# Minibinder mutations at a charged and hydrophobic face of a FeoA-like protein

This site asks a binder to cover hydrophobic side chains while accommodating the acidic and basic groups right beside them. The target is a ferrous iron transporter FeoA-like domain-containing protein, and its partner is a helical minibinder of 78 residues. All structures and binding outcomes here come from computation, not experiment.

Target sequence: MSGPHEKKGTKMEQGQTMTLRDVPVGERARVKKLSGEGAVKRHIMDMGITKGVEVFVRKVAPLGDPLEVTVRGYELSLRKSEAENVLVERIA

Starting binder: MTEKEIEVAKRVAAFMRLQIKFGPFEYYKSEEGRKKAREIFREYVKEELGEEGVKLYDKYFEEYKNLPKEEVEKIFYQ

Predicted complex (target, then binder):
């Protein structure tokens, strides 16, 4: 049996921590931390995406951009670059 | 209110205008969906900026209603 085949993959599997971009369609995640700098982090917060908020991934456009999500009970779209800066834990 | 809080009010007003007027979602194509989203988002703005800040958000939200998309984008993405 192969030993470690751990990859520096695009997706973390331990602890279910990942970026919002990586959350499967139809699933919910809770915001753990916002990464990135200045304007990107600011814009994410301006959209209501803050630590502790639940995000439901409704749909992803065919090219992976934008993502359609529900936050706080309203719908919004996120660019892939924004979603990559939202660190989350899957809920279900 | 601080200068930073005033700028937040401008940006979040621009964001909501972009969503309800220019967003692609079926949710925003109905008046009921737009009203519900505005009410929920306004509560978030109140949490962040307090009573005084949310009144300022309301002012900017109305002020931006007839701006071209590009102009509203400039406000939000600054």
């Amino acid at each position: 049996m192969s030993g470690p085949h751990e990859k520096k993959g695009t997706k973390m599997e331990q602890g279910q921590t990942m970026t919002l971009r990586d959350v499967p369609v139809g699933e919910r995640a809770r915001v753990k931390k916002l990464s990135g700098e200045g304007a990107v982090k600011r814009h994410i917060m301006d959209m209501g995406i803050t630590k502790g908020v639940e995000v439901f991934v409704r749909k992803v456009a065919p090219l992976g951009d934008p993502l359609e999500v529900t936050v706080r009970g309203y719908e919004l779209s996120l660019r892939k670059s924004e979603a990559e800066n939202v660190l989350v834990e899957r809920i279900a | 209110m601080t200068e930073k809080e005033i700028e937040v009010a401008k940006r979040v007003a621009a964001f909501m205008r972009l969503q309800i007027k220019f967003g692609p979602f079926e949710y925003y194509k109905s008046e009921e969906g737009r009203k519900k989203a505005r009410e929920i988002f306004r509560e978030y703005v109140k949490e962040e900026l307090g009573e005084e800040g949310v009144k300022l958000y309301d002012k900017y939200f109305e002020e931006y209603k007839n701006l071209p998309k590009e102009e509203v984008e400039k406000i939000f993405y600054q």

Each round mutates the binder and compares the result with the baseline, the best design so far.

## Round 1: F76→W

The predicted verdict on F76→W is sharply reduced binding. In helix 4, F76 rests against target H43 and D46, and its backbone hydrogen-bonds to H43. Tryptophan may be too bulky here, but the variant cannot be placed reliably on the target, so its contacts are unknown. F76 stays.

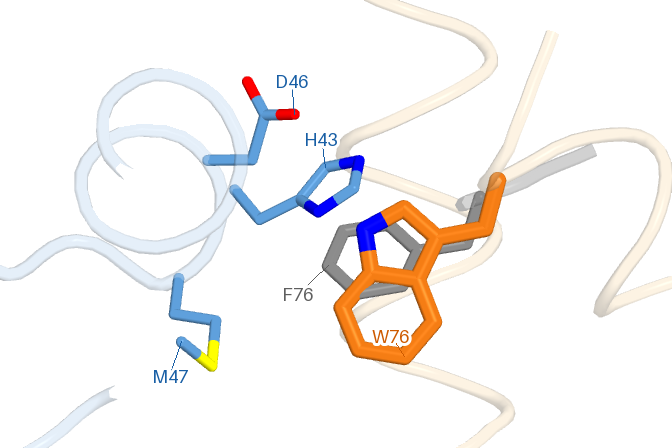
F76→W is laid onto the earlier design's pose near target H43, D46 and M47, with the old side chain gray, the new one orange and target residues blue. In every panel, a dashed line is a polar contact in that particular model; the discussion ignores those that don't recur across predictions.

## Round 2: V8→R

Against the baseline, V8→R likely wins on predicted binding. The valine in helix 1 only grazes target D46, whereas the longer, positively charged arginine forms a salt bridge with it. That pairing appears to outweigh the loss of a bridge between binder E47 and target R72. R8 is carried forward.

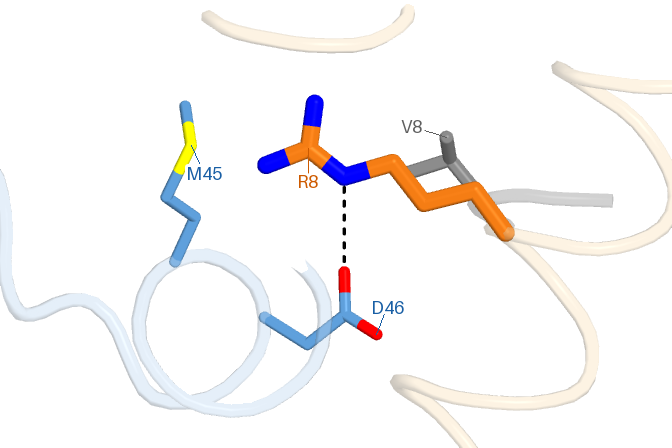
V8→R is shown beside target M45 and D46.

## Round 3: V12→M

The V12→M variant's modelled affinity probably rises above the baseline. Both side chains lie against target D46 from helix 1, so the contact changes are elsewhere. Binder Q19 gains a hydrogen bond to the backbone of target S77, and binder F76 meets target M47. Meanwhile, binder R11 loses its packing against D46, and binder Y27 and Q78 lose hydrogen bonds to target G73 and R42, respectively. The longer, flexible methionine may let the interface settle differently. M12 joins the baseline.

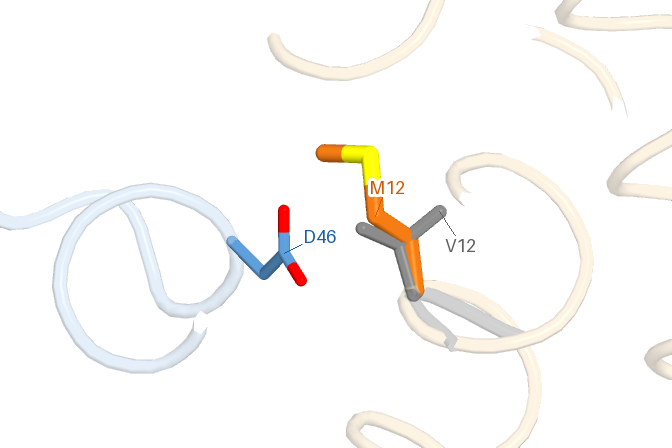
V12→M is shown beside target D46.

## Round 4: Y44→F

For Y44→F, the computed verdict is reduced binding. In helix 2, Y44 contacts target G48 and R72 and hydrogen-bonds to the backbone of M45. Phenylalanine keeps the packing and adds target T50, but has no hydroxyl to make that bond. This is the simplest explanation, although other contacts also shift. Y44 is retained.

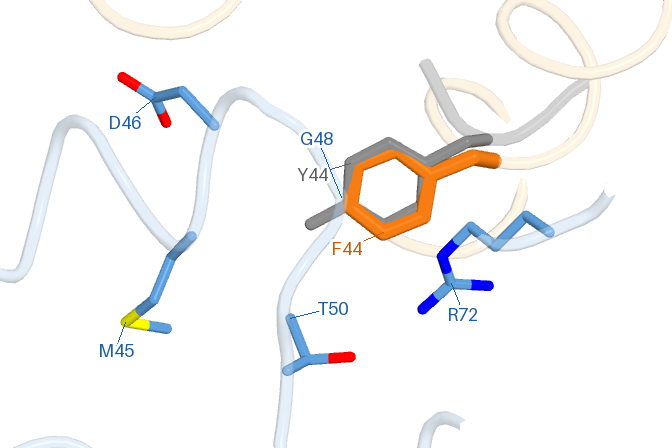
Y44→F appears among target M45, G48, T50 and R72.

## Round 5: R8→L

R8→L is predicted to lose heavily to the baseline. Leucine cannot form the salt bridge and scarcely reaches target D46, and binder M12 also loses contact with that residue. A hydrophobic side chain seems a poor substitute for a cation beside this carboxylate. The baseline keeps R8.

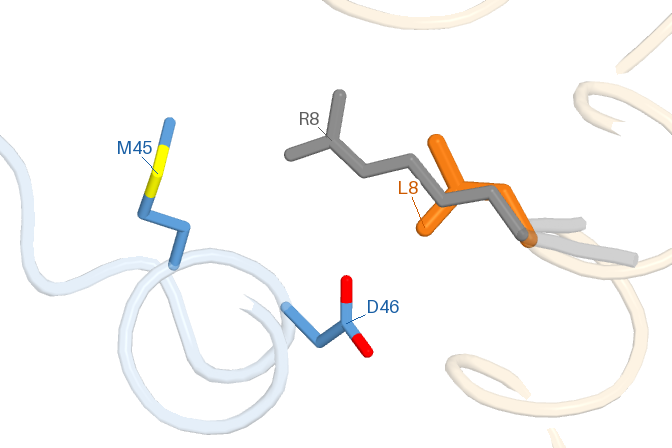
R8→L appears next to target M45 and D46.

## Round 6: F41→Q

With F41→Q, expected affinity sinks far below the baseline. F41 extends from helix 2 onto target M47 and Y74, while glutamine only brushes target D46 and Y74. A polar amide probably covers this hydrophobic patch poorly, and the return of the salt bridge from binder E47 to target R72 does not compensate. F41 stays.

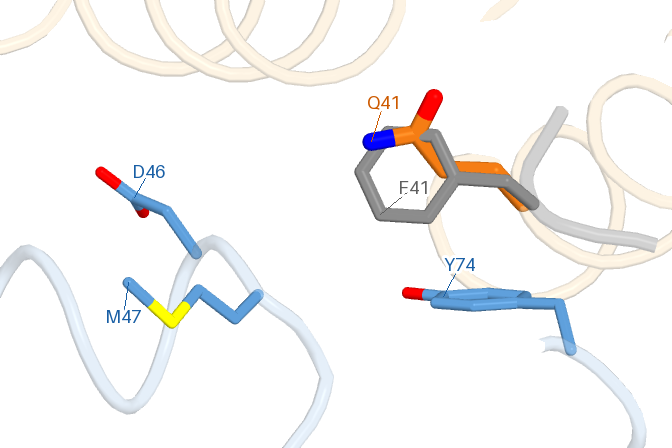
F41→Q is drawn with target D46, M47 and Y74.

## Round 7: Y44→A

The modelled verdict on Y44→A is greatly reduced binding. Alanine still touches target R72 but gives up both the G48 contact and the hydrogen bond to the M45 backbone. The penalty is larger than with phenylalanine, suggesting that the ring contributes as well as the hydroxyl. The mutation is dropped.

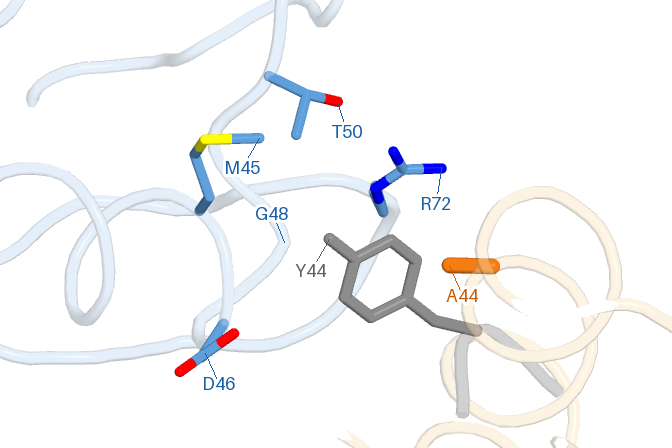
Y44→A is drawn with target M45, G48, T50 and R72.

## Round 8: R8→V

Against the baseline, R8→V likely loses by a wide margin in computed binding. Restoring the starting valine trades the salt bridge to target D46 for a glancing contact. Gains elsewhere, including binder Y44 against target T50, do not rescue it. The arginine therefore seems to matter with M12 present too, and it remains.

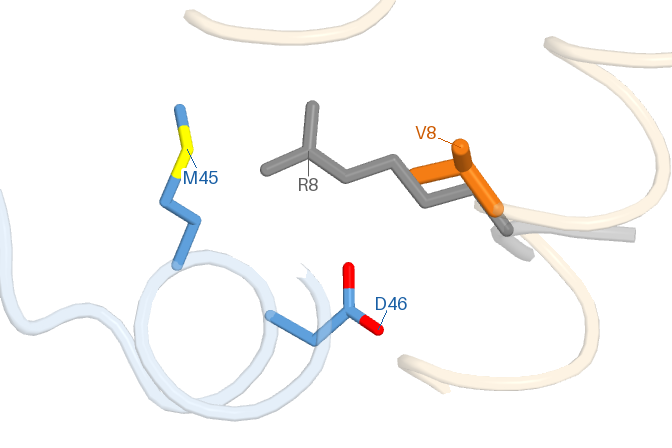
R8→V is shown near target M45 and D46.

## Round 9: F15→M

The F15→M variant's predicted affinity probably stays level with the baseline. From helix 1, either side chain nestles against target M47 and L76. Methionine is also large and nonpolar, so this position may need hydrophobic bulk more than an aromatic ring. With no clear gain, F15 is kept.

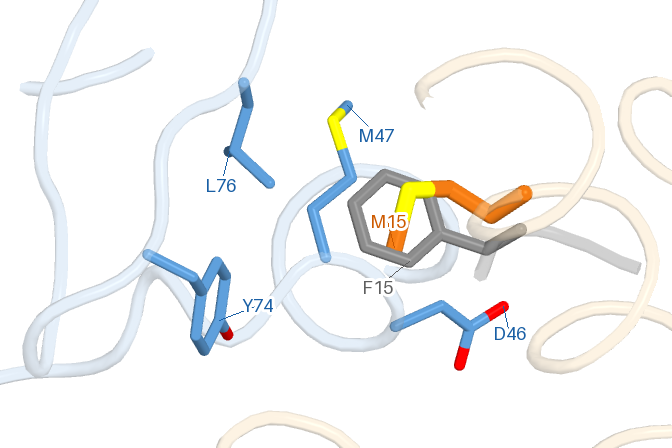
F15→M appears among target D46, M47, Y74 and L76.

## Round 10: F41→L

For F41→L, the prediction is much weaker binding. Leucine only skims target D46, M47 and Y74, whereas phenylalanine sits firmly against the latter two. Hydrophobicity alone appears insufficient here, perhaps because a shorter, branched side chain lacks the ring's reach and flat face. The baseline is unchanged.

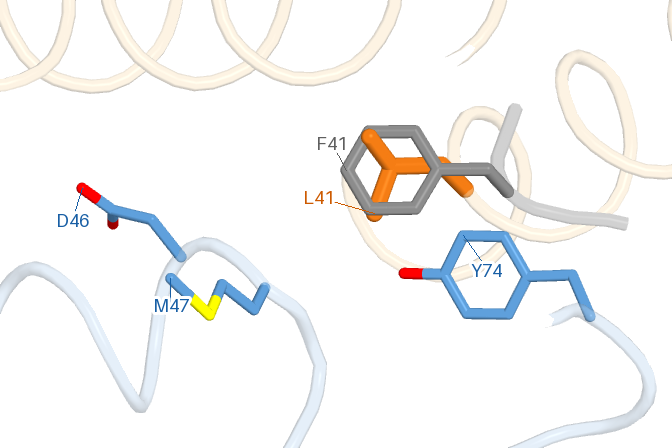
F41→L is shown with target D46, M47 and Y74.

## Round 11: Y77→V

Y77→V is expected to lose to the baseline on binding. In the baseline, Y77 of helix 4 lies against target H43 and R79 and hydrogen-bonds to R79. Valine makes only marginal contact with target R42 and H43, probably because it is too short to cover the same surface. Y77 stays.

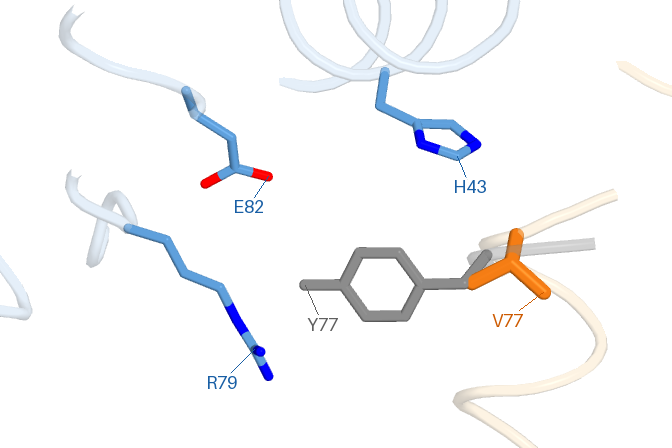
Y77→V is drawn near target H43, R79 and E82.

## Round 12: R11→D

With R11→D, computed affinity probably falls far below the baseline. R11, in helix 1, forms a salt bridge with target D46 while lying against the like-charged target R42. Aspartate might suit R42, but would also bring negative charge toward D46. That explanation is tentative because the variant yields no trustworthy bound structure. R11 is retained.

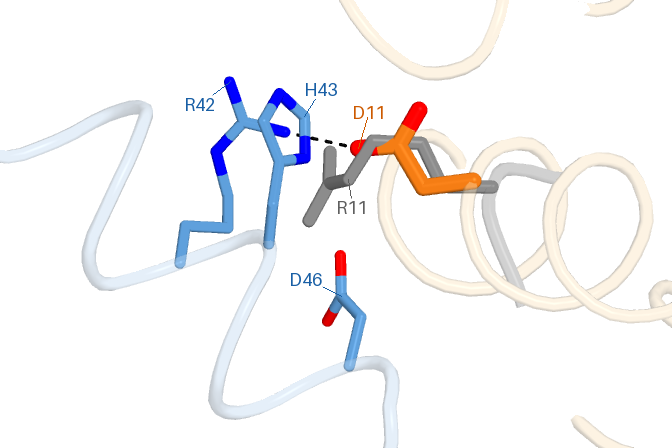
The site of R11→D is shown with target R42, H43 and D46.

## Round 13: Y77→W

The predicted verdict on Y77→W is reduced binding. Tryptophan preserves contact with target H43 but loses both the packing and the hydrogen bond at R79. Since smaller and larger replacements both lose R79, tyrosine's shape and hydroxyl seem more useful than bulk alone. Y77 remains.

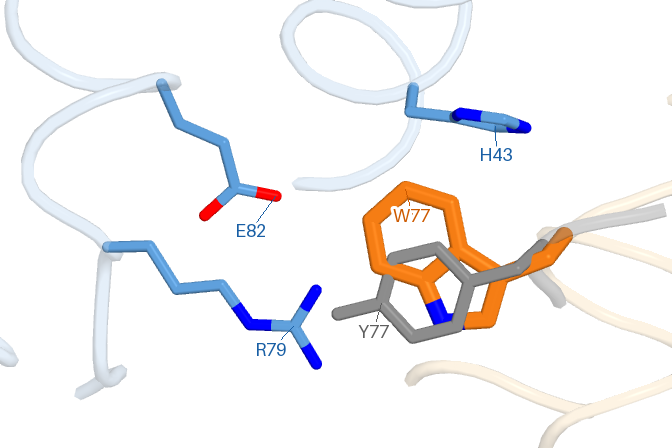
Y77→W appears beside target H43, R79 and E82.

## Round 14: F41→M

Against the baseline, F41→M likely loses badly on modelled binding. Methionine maintains contact with target Y74 but no longer covers M47. The exchange tolerated at binder position 15 is thus costly here, where every replacement tried loses close packing with M47. The ring probably serves to span both target residues, and F41 is kept.

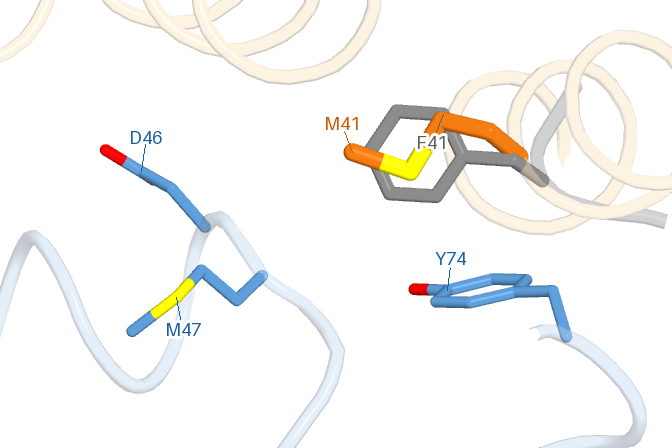
F41→M appears with target D46, M47 and Y74.

## Round 15: R8→E

The R8→E variant's expected affinity drops far below the baseline. Glutamate replaces the salt bridge with a negative charge close to target D46. Repulsion may contribute, although the large losses with neutral leucine and valine suggest that removing the bridge is damaging enough. R8 stays.

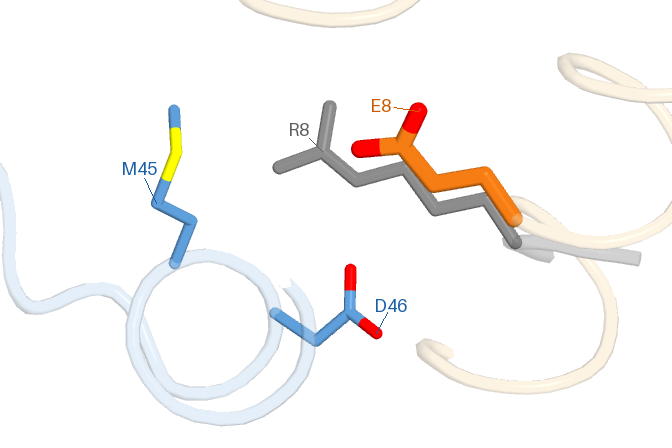
R8→E is drawn beside target M45 and D46.

## Round 16: Y27→E

The computed verdict on Y27→E is improved binding. Y27 sits in a binder loop against target E75. Glutamate keeps that contact and adds a salt bridge to target R58, while binder Y44 picks up target T50. Attraction to R58 plausibly outweighs the nearby negative charge of E75. E27 is carried forward.

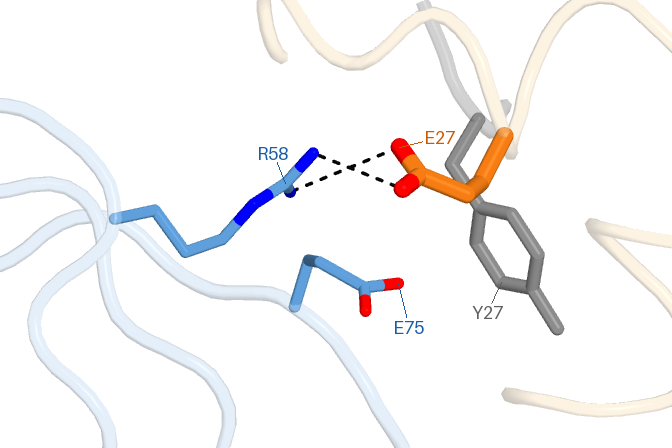
Y27→E is shown with target R58 and E75.

## Round 17: Y28→H

Against the new baseline, Y28→H likely loses on predicted binding. Y28, in the same loop, leans on target E75 and hydrogen-bonds to its backbone. Histidine still makes a hydrogen bond to E75, but the packing disappears, as does the contact between binder F15 and target Y74. The smaller ring may fit this strand less closely. Y28 is kept.

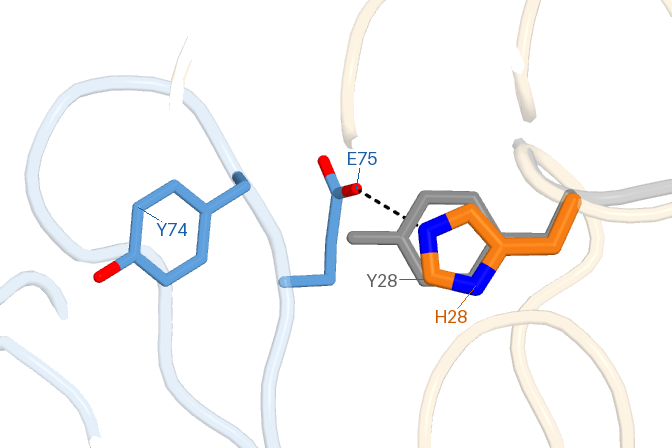
Y28→H is shown near target Y74 and E75.

## The resulting design: V8→R + V12→M + Y27→E

The best design overall carries V8→R + V12→M + Y27→E. Its predicted binding is far better than that of the start, and its interface is modelled with confidence.

Final binder: MTEKEIERAKRMAAFMRLQIKFGPFEEYKSEEGRKKAREIFREYVKEELGEEGVKLYDKYFEEYKNLPKEEVEKIFYQ

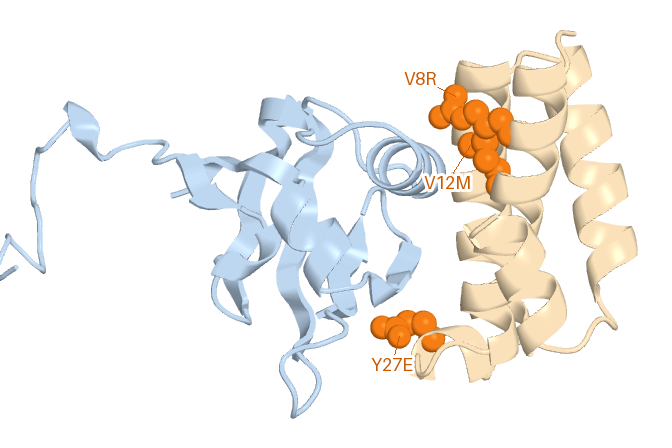
The whole complex shows the target in pale blue and the binder in pale orange, with the mutated side chains R8, M12 and E27 as orange spheres.

## What this target wants from a binder

The predictions favor positive charge facing target D46, supplied by binder R8 and R11, with methionine preferred to valine at neighboring position 12. They disfavor acidic residues at 8 or 11, as well as leucine or valine at 8. Negative charge is useful at binder position 27, within reach of target R58.

Over target M47, Y74 and L76, the models favor close hydrophobic packing. Binder position 41 prefers phenylalanine to glutamine, leucine or methionine, while position 15 accepts either phenylalanine or methionine. Near target H43, they favor binder F76 and Y77 and argue against tryptophan at either position.

The predictions also favor tyrosine at binder positions 28 and 44, where it combines packing with hydrogen bonds to the backbones of target E75 and M45, respectively. Replacements that keep only part of that combination are expected to weaken binding.